# Tuning a minibinder against a Prevotella HU domain protein

A phenylalanine sat near the start of a target helix, with methionines, leucines and a few polar residues nearby. The target was an HU domain-containing protein from an unclassified Prevotella, and the binder was a 65-residue minibinder with two helices joined by a loop.

Target sequence: MIYYQIYQSQLKDSPSFGKYYARVISTNTLHVEELAQHMASHSLPMQKDFIAAVINATISCIKELCLDGKRVILDDLVSFGLSIKHKMGADTADDFSVAKNVDSVVLQAIGLGSFSKAMLSQQAKLRESGSYVSPRSGNVNPDETPDSGGSGGGGDNTDEGEGGGSLI

Starting binder: SDEDDKLEKLAKKLQKAFNDAKKSGSSSSSSSSSSSSLDAVEAAIAAAGPALFLYFIRRLREDDG

Backbone model:
């Protein structure tokens, strides 16, 4: 079960302003040590410390290979690569330079196979959290009556993308 | 599953070497030779790490089924 909370967009310069969206909430945040302990408890005949060492080595290898210009694919899990975030486009190809046009290099991680968007969307069960102060509105101005259960994926992350720019 | 059997054997071998290297890092820690055995184990884990990680994920997925 995946829980979400409803929030209202506060982006005044966006057409999303005042519209309601959902964000996923996590009950816990697990780090590598907790993940390794969980894996060890699942009949994996490996000790937590060794599992953690393998995970950390994998992370370091992925970073090193991506910085060497490779794309790293962990089959049936994820594809890792680097992409460029631009601060501005160049008018022509000859005018392009890293110093002028590139803001940063960002990690691109894309779920594959059972972790793909399609597979996760089919398997995920979304429910509104029962333990938060809901900004309920049946319309833009609710009649202060009980909510009608505004759940599910509405207007997506359009308000977050405005600041980010390109994702190549 | 032949590749999974090979990866299981590799994981057990590397786990033993990892534990032994951590345990034996005491009196023979002179700079001439002792640190190279731990470095060799860490290099082996780094070389096999992604494949071992995927093996762990597959193994756990089979336990859930």
């Amino acid at each position: 079960m995946i829980y979400y909370q409803i929030y209202q967009s506060q982006l005044k310069d966006s057409p999303s302003f005042g519209k309601y969206y959902a964000r996923v909430i996590s009950t816990n945040t697990l780090h590598v040590e907790e993940l390794a302990q969980h894996m060890a408890s699942h009949s994996l005949p490996m000790q937590k410390d060794f599992i953690a060492a393998v995970i950390n080595a994998t992370i370091s290898c992925i970073k090193e290979l991506c910085l060497d210009g490779k794309r790293v694919i962990l089959d049936d899990l994820v594809s890792f690569g680097l992409s460029i975030k631009h601060k501005m486009g160049a008018d022509t190809a000859d005018d392009f330079s890293v110093a002028k046009n590139v803001d940063s290099v960002v990690l691109q991680a894309i779920g594959l196979g059972s972790f793909s968007k399609a597979m996760l969307s089919q398997q995920a069960k979304l429910r509104e959290s029962g333990s938060y102060v809901s900004p309920r509105s049946g319309n833009v101005n609710p009649d202060e009556t009980p909510d009608s259960g505004g759940s599910g994926g509405g207007g997506d992350n359009t308000d977050e993308g405005e600041g980010g720019g390109s994702l190549i | 599953s032949d590749e999974d059997d090979k990866l299981e054997k590799l994981a057990k071998k590397l786990q033993k070497a990892f534990n032994d290297a951590k345990k034996s890092g005491s009196s023979s820690s002179s700079s001439s030779s002792s640190s190279s055995s731990l470095d060799a184990v860490e290099a082996a884990i780094a070389a096999a790490g992604p494949a071992l990680f995927l093996y762990f994920i597959r193994r756990l997925r089979e336990d859930d089924g």

That phenylalanine was the target's F50. All structures and binding changes here were computed, not measured. Each design added binder substitutions to the baseline, meaning the best design so far, and was compared with it.

## The target helix and its flanking loops

The first design was Q15L+L52F+R59E. Q15 had touched target M46, Q47 and F50 and hydrogen-bonded to the Q47 backbone, L52 had touched target V54, and R59 target L44. Afterward, the binder showed a large predicted loss in affinity. No reliable pose emerged, leaving the lost hydrogen bond, the added bulk and the charge reversal all as suspects.

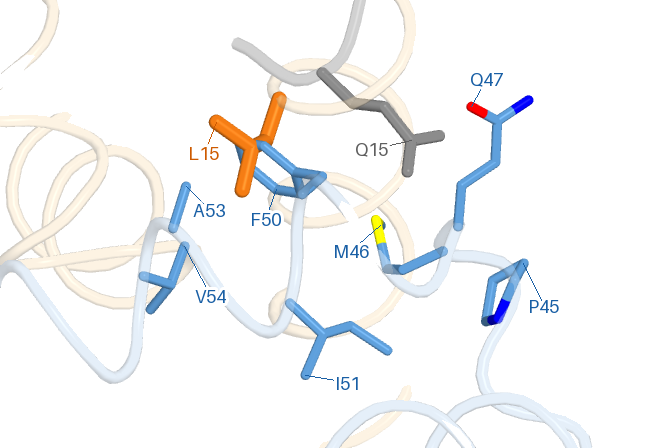
Q15L laid onto the baseline's pose near target M46, Q47 and F50, with the old side chain gray, the new one orange and target residues blue. Each close-up shows one of several predicted models, with close polar atoms joined by dashes; the text goes by what most predictions agree on, which may be fewer bonds.

P50A+D64K changed a proline resting on target T58 and an aspartate grazing target H42. With these applied, predicted binding was greatly reduced. The binder could not be placed with confidence. Proline restricts the backbone, so local shape may have suffered.

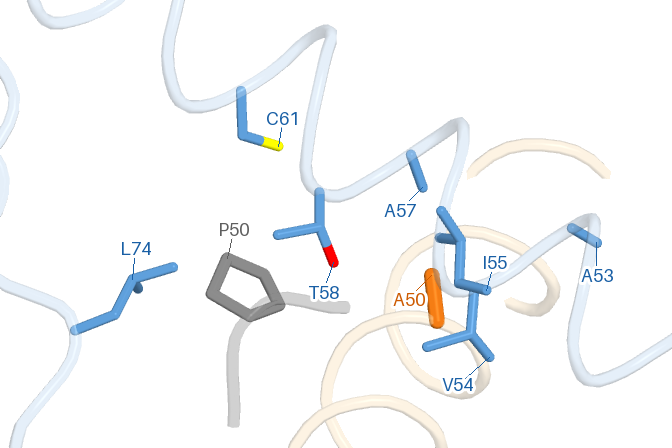
P50A laid onto the baseline's pose near target T58 and C61.

In E8W+I45M+R59I, E8 had lacked a steady partner, I45 had touched target F50 and V54, and R59 target L44. The set seemed inconsequential for modelled binding, and the baseline stayed. W8 reached target P45 and M46, M45 added target A53, and I59 kept L44, while binder F56 lost target I51. Gains and losses may have cancelled.

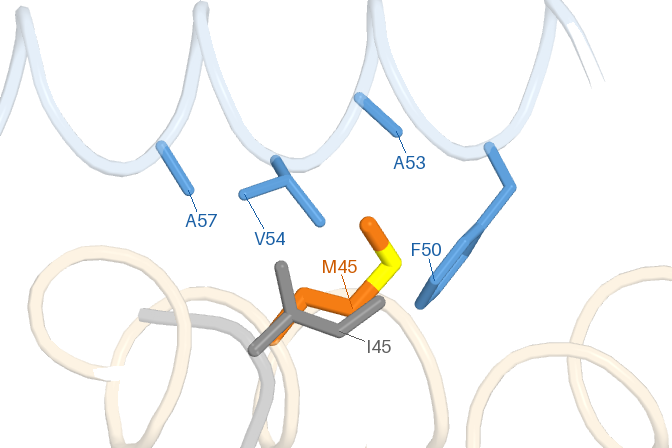
I45M beside target F50, A53 and V54.

I45W+R61K altered the same isoleucine and an arginine salt-bridged to target D76. Following this pair, the target was predicted to be bound far worse than by the baseline. No trustworthy pose remained. Tryptophan may have been too bulky where flexible methionine had fitted, or lysine may have paired less well with D76.

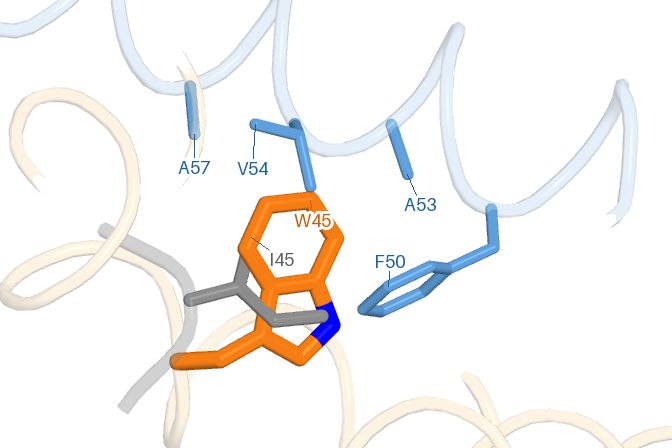
I45W beside target F50, A53 and V54.

P50W+D64T revisited the residues touching target T58 and H42. Once these were made, the binder was expected to grip far more loosely. Its placement was again uncertain. I suspected the proline, since D64 made so little contact, but the two were never changed separately.

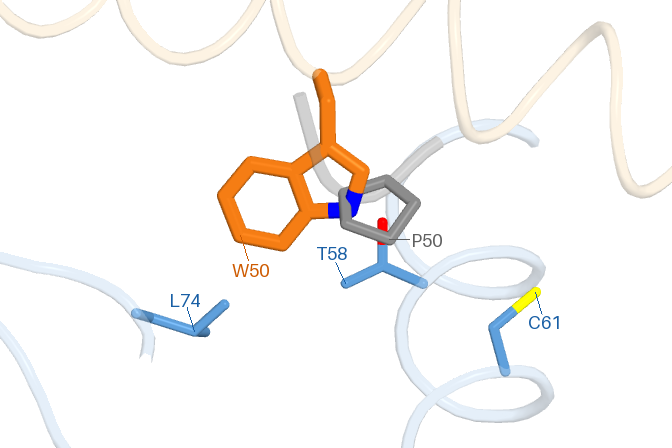
P50W near target T58, C61 and L74.

## The hydrophobic face

K22R+F53S changed a lysine salt-bridged to target D49 and a ring lying against target I55, T58, L74 and L77. After this, predicted affinity fell below the baseline's. R22 kept the salt bridge, whereas S53 held only T58. Its new hydrogen bond there probably could not repay the lost hydrophobic packing.

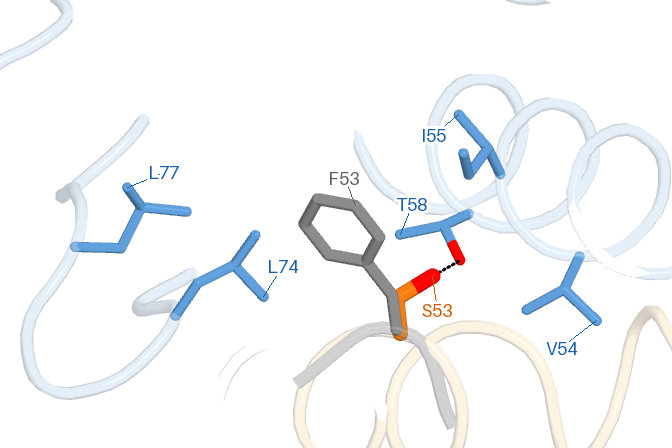
F53S facing target I55, T58, L74 and L77.

In E8Q+F56M+D63Y, E8 had been free, D63 had brushed target S43, and F56 had nestled among target M39, L44, M46, F50, I51 and V54. With all three applied, modelled binding was reduced. Q8 and Y63 added nothing, and M56 lost F50, although binder Y55 picked up target M46. Methionine likely filled this hollow less well than a flat ring.

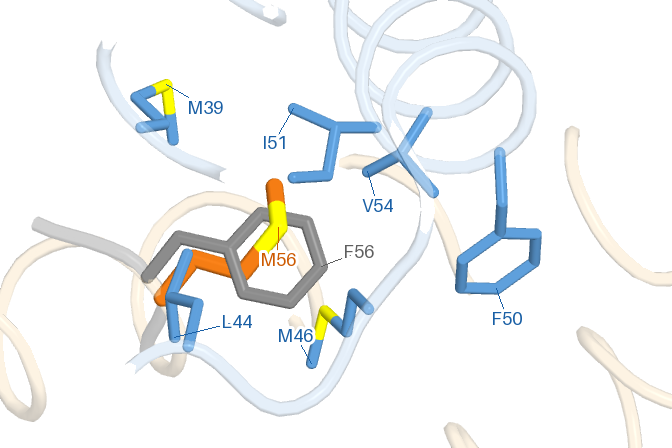
F56M among target M39, L44, M46, F50, I51 and V54.

E8T+F53I changed the same free glutamate and the ring spanning target I55 to L77. The pair appeared unfavorable to predicted binding. T8 found no partner. I53 touched target V54, I55 and T58 but neither leucine, and binder P50 slipped off T58. Being hydrophobic was apparently not enough without the ring's reach.

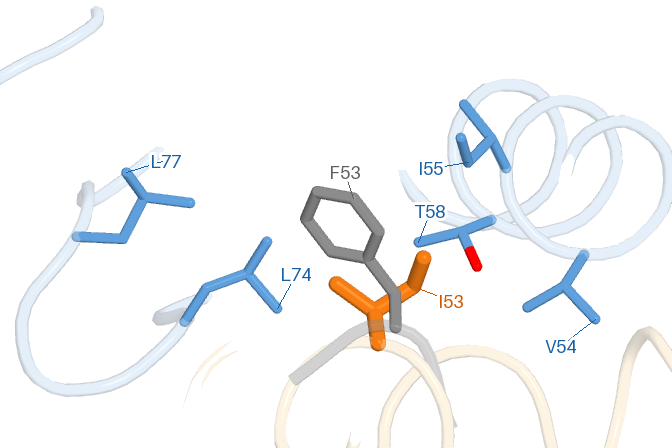
F53I with target V54, I55, T58, L74 and L77.

F53L+F56V replaced both rings, one by target L74 and the other by target M39 and F50. Following this, the target was bound far worse in the prediction. No dependable pose was found, plausibly because both side chains had shrunk at once.

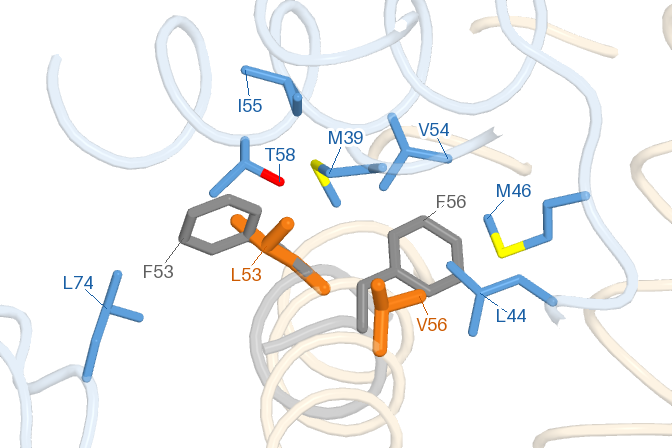
F56V and F53L with target M39, M46, V54, T58 and L74.

## Around target M46, Q47 and D49

In A11L+F18L, A11 had touched target M46, and F18 target D49, F50 and A53. Once these were made, the expected grip was much looser. The complex had no convincing arrangement. Leucine might have crowded M46 at position 11 or covered F50 poorly at position 18.

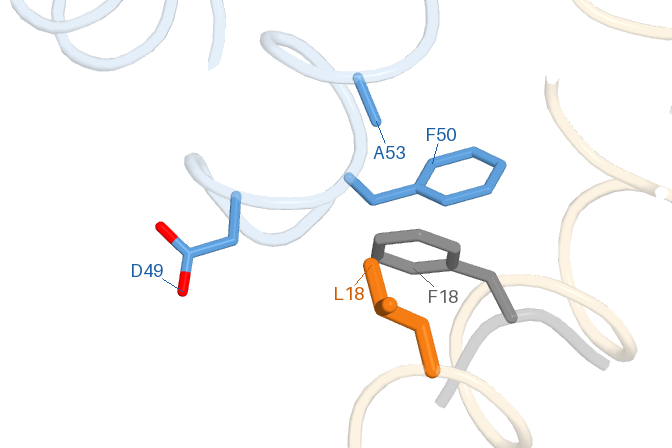
F18L beside target D49, F50 and A53.

K12L+L54M changed a lysine skimming target M46 and a leucine touching target L74. After this pair, the binder showed a predicted gain in affinity, and it became the baseline. L12 now packed against M46, while M54 kept L74. Offering a methionine a nonpolar neighbor in place of a charge made chemical sense, though either substitution could have contributed.

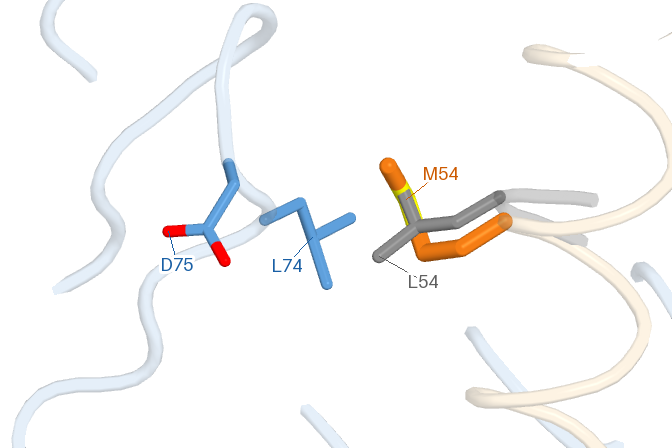
L54M near target L74 and D75.

Next came Q15N+F18Y+N19Q. Q15 had touched target M46 and F50 and bonded to the Q47 backbone, F18 had covered target D49, F50 and A53, and N19 had hydrogen-bonded to Q47. With these applied, predicted binding was enhanced, and all three joined the baseline. N15 kept the backbone bond, Y18 kept D49 and F50, and Q19 bonded to both Q47 and D49. Binder L12 also reached target P45. The longer amide at 19 may have helped by bridging these polar partners, but it was not tested alone.

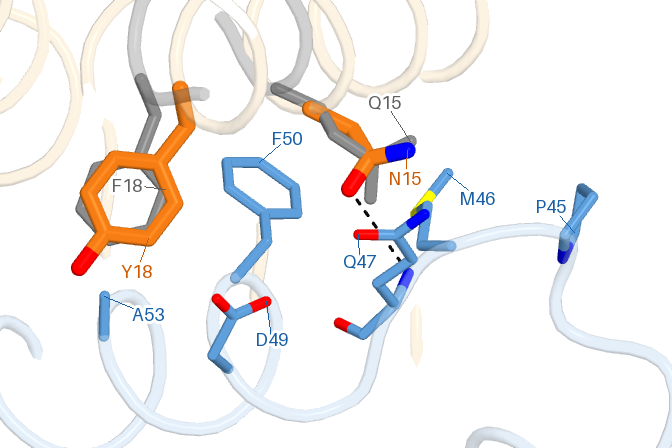
Q15N and F18Y near target M46, Q47, D49 and F50.

## Target T58, the rim and the binder's loop

In S24A+A40R+G49A, only G49 had engaged the target, through a backbone hydrogen bond to T58. The set seemed to make no real difference to computed binding. A24 and R40 stayed unengaged. A49 kept the bond and added target V54 and A57, but binder P50 lost T58, perhaps an even trade.

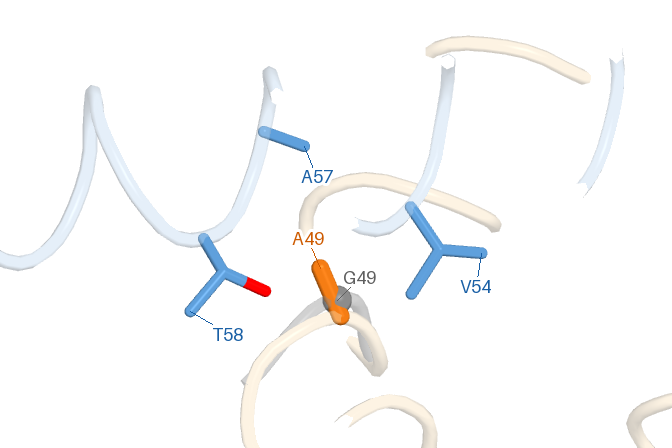
G49A beside target V54, A57 and T58.

K6R+S30G changed two residues without steady target contacts. Following it, the target was predicted to be bound about as well as by the baseline. Neither replacement found a partner, which likely explained the tie.

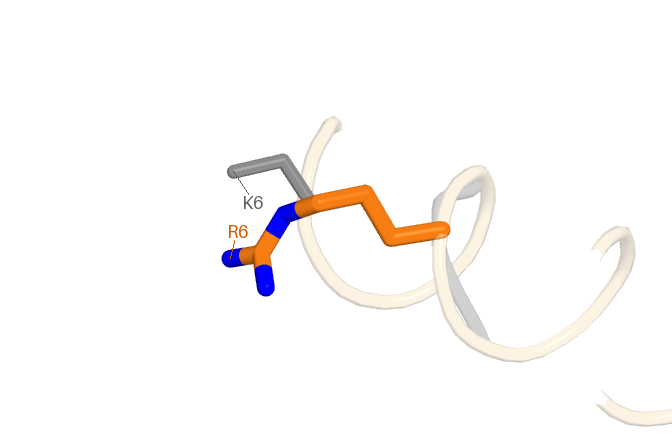
K6R, with no target residue close enough to draw.

S34G+G49A paired a free loop serine with the glycine bonded to target T58. Once these were made, the modelled grip was about as tight as before. G34 touched nothing, and A49 again gained target V54 and A57 as binder P50 left T58.

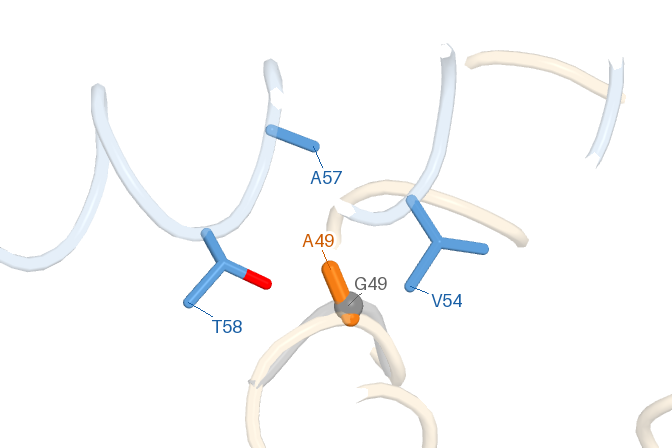
G49A with target V54, A57 and T58.

In L52I+R59K, L52 had touched target V54, while R59 had lain on target L44 and by now bonded to the target's S43 backbone. Afterward, predicted affinity was on par with the baseline. I52 and K59 kept the packing, so the lost hydrogen bond apparently mattered little.

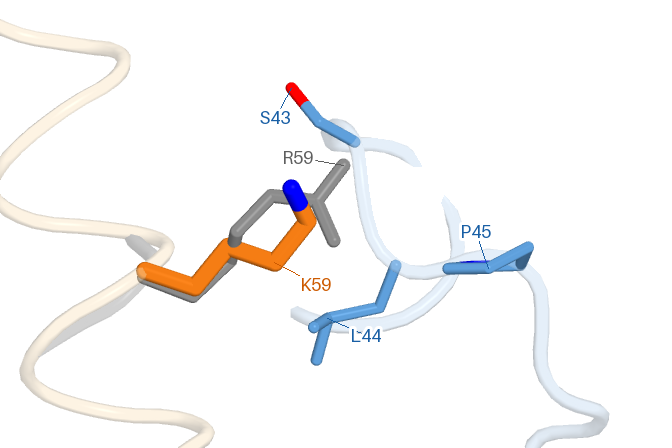
R59K near target S43, L44 and P45.

N15S+K22N changed the residues bonded to the target's Q47 backbone and D49 side chain. With these applied, expected binding was reduced. S15 still touched target M46 and F50 but lost its hydrogen bond, and N22 lost the salt bridge. Both were probably too short, and N22 also lacked the charge.

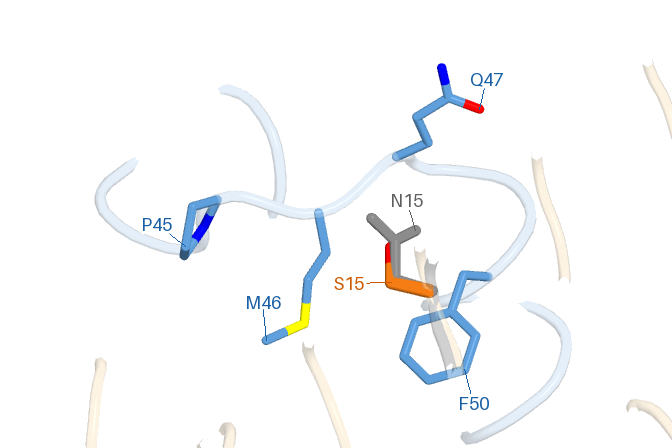
N15S near target M46, Q47 and F50.

S31G+S34G+G49A combined two free loop serines with the glycine at target T58. It appeared inconsequential for predicted binding. The new glycines stayed out of contact, and A49 packed against target V54, A57 and T58, seemingly making up for binder P50 leaving T58.

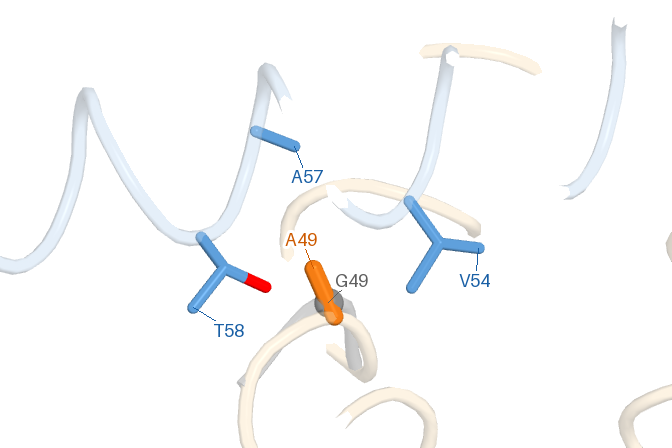
G49A next to target V54, A57 and T58.

In A11G+Q19Y+L60F, A11 had touched target M46, Q19 had bonded to target Q47 and D49, and L60 had touched target M39, H42 and L44. Following these, the target was predicted to be bound worse. F60 kept the same neighbors, but G11 only grazed the target, Y19 lost the Q47 bond while bonding to the D49 backbone, and binder F56 lost target F50. Any of those losses could have counted.

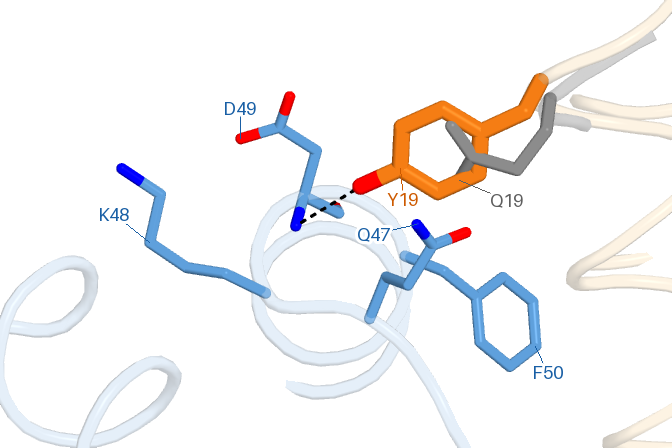
Q19Y near target Q47 and D49.

## The whole interface

The best design carried K12L+Q15N+F18Y+N19Q+L54M. It had a confidently modelled interface and was predicted to bind far better than the starting binder.

Final binder: SDEDDKLEKLALKLNKAYQDAKKSGSSSSSSSSSSSSLDAVEAAIAAAGPALFMYFIRRLREDDG

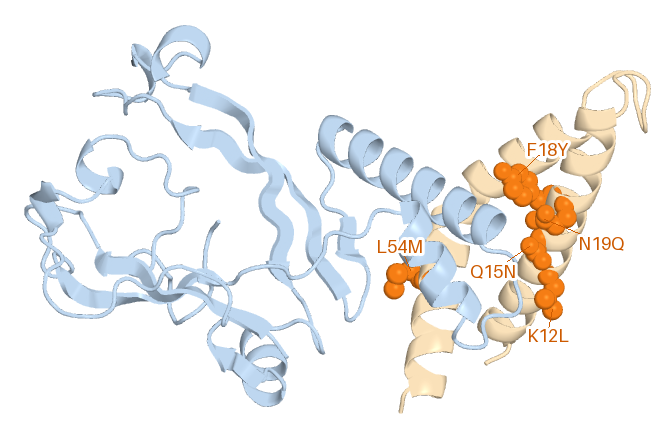
The final complex, with the target pale blue, the binder pale orange and side chains that differ from the start as orange spheres.

Since substitutions always came in groups, preferences at single positions remained inferences. The predictions favored phenylalanines at binder 53 and 56, the first spanning target I55, T58 and L74 and the second filling the hollow by target M39, M46 and F50. They also favored an aromatic ring at 18 over target F50, leucine at 12 by target P45 and M46, and methionine at 54 on target L74.

On the polar side, the favored binder had amides at 15 and 19 for target Q47 and D49, a positive charge at 22 for D49, and arginine at 61 for target D76. Alanine at 11 and proline at 50 looked worth keeping. Position 45 tolerated methionine, 49 alanine, 52 isoleucine, and 59 isoleucine or lysine, while the loop substitutions made no evident difference.

The predictions argued against replacing the rings at 18, 53 or 56 with smaller side chains or removing the polar links to target Q47 and D49. Large aromatics at 45, 50 or 52 and a negative charge at 59 appeared only in designs predicted to bind far worse.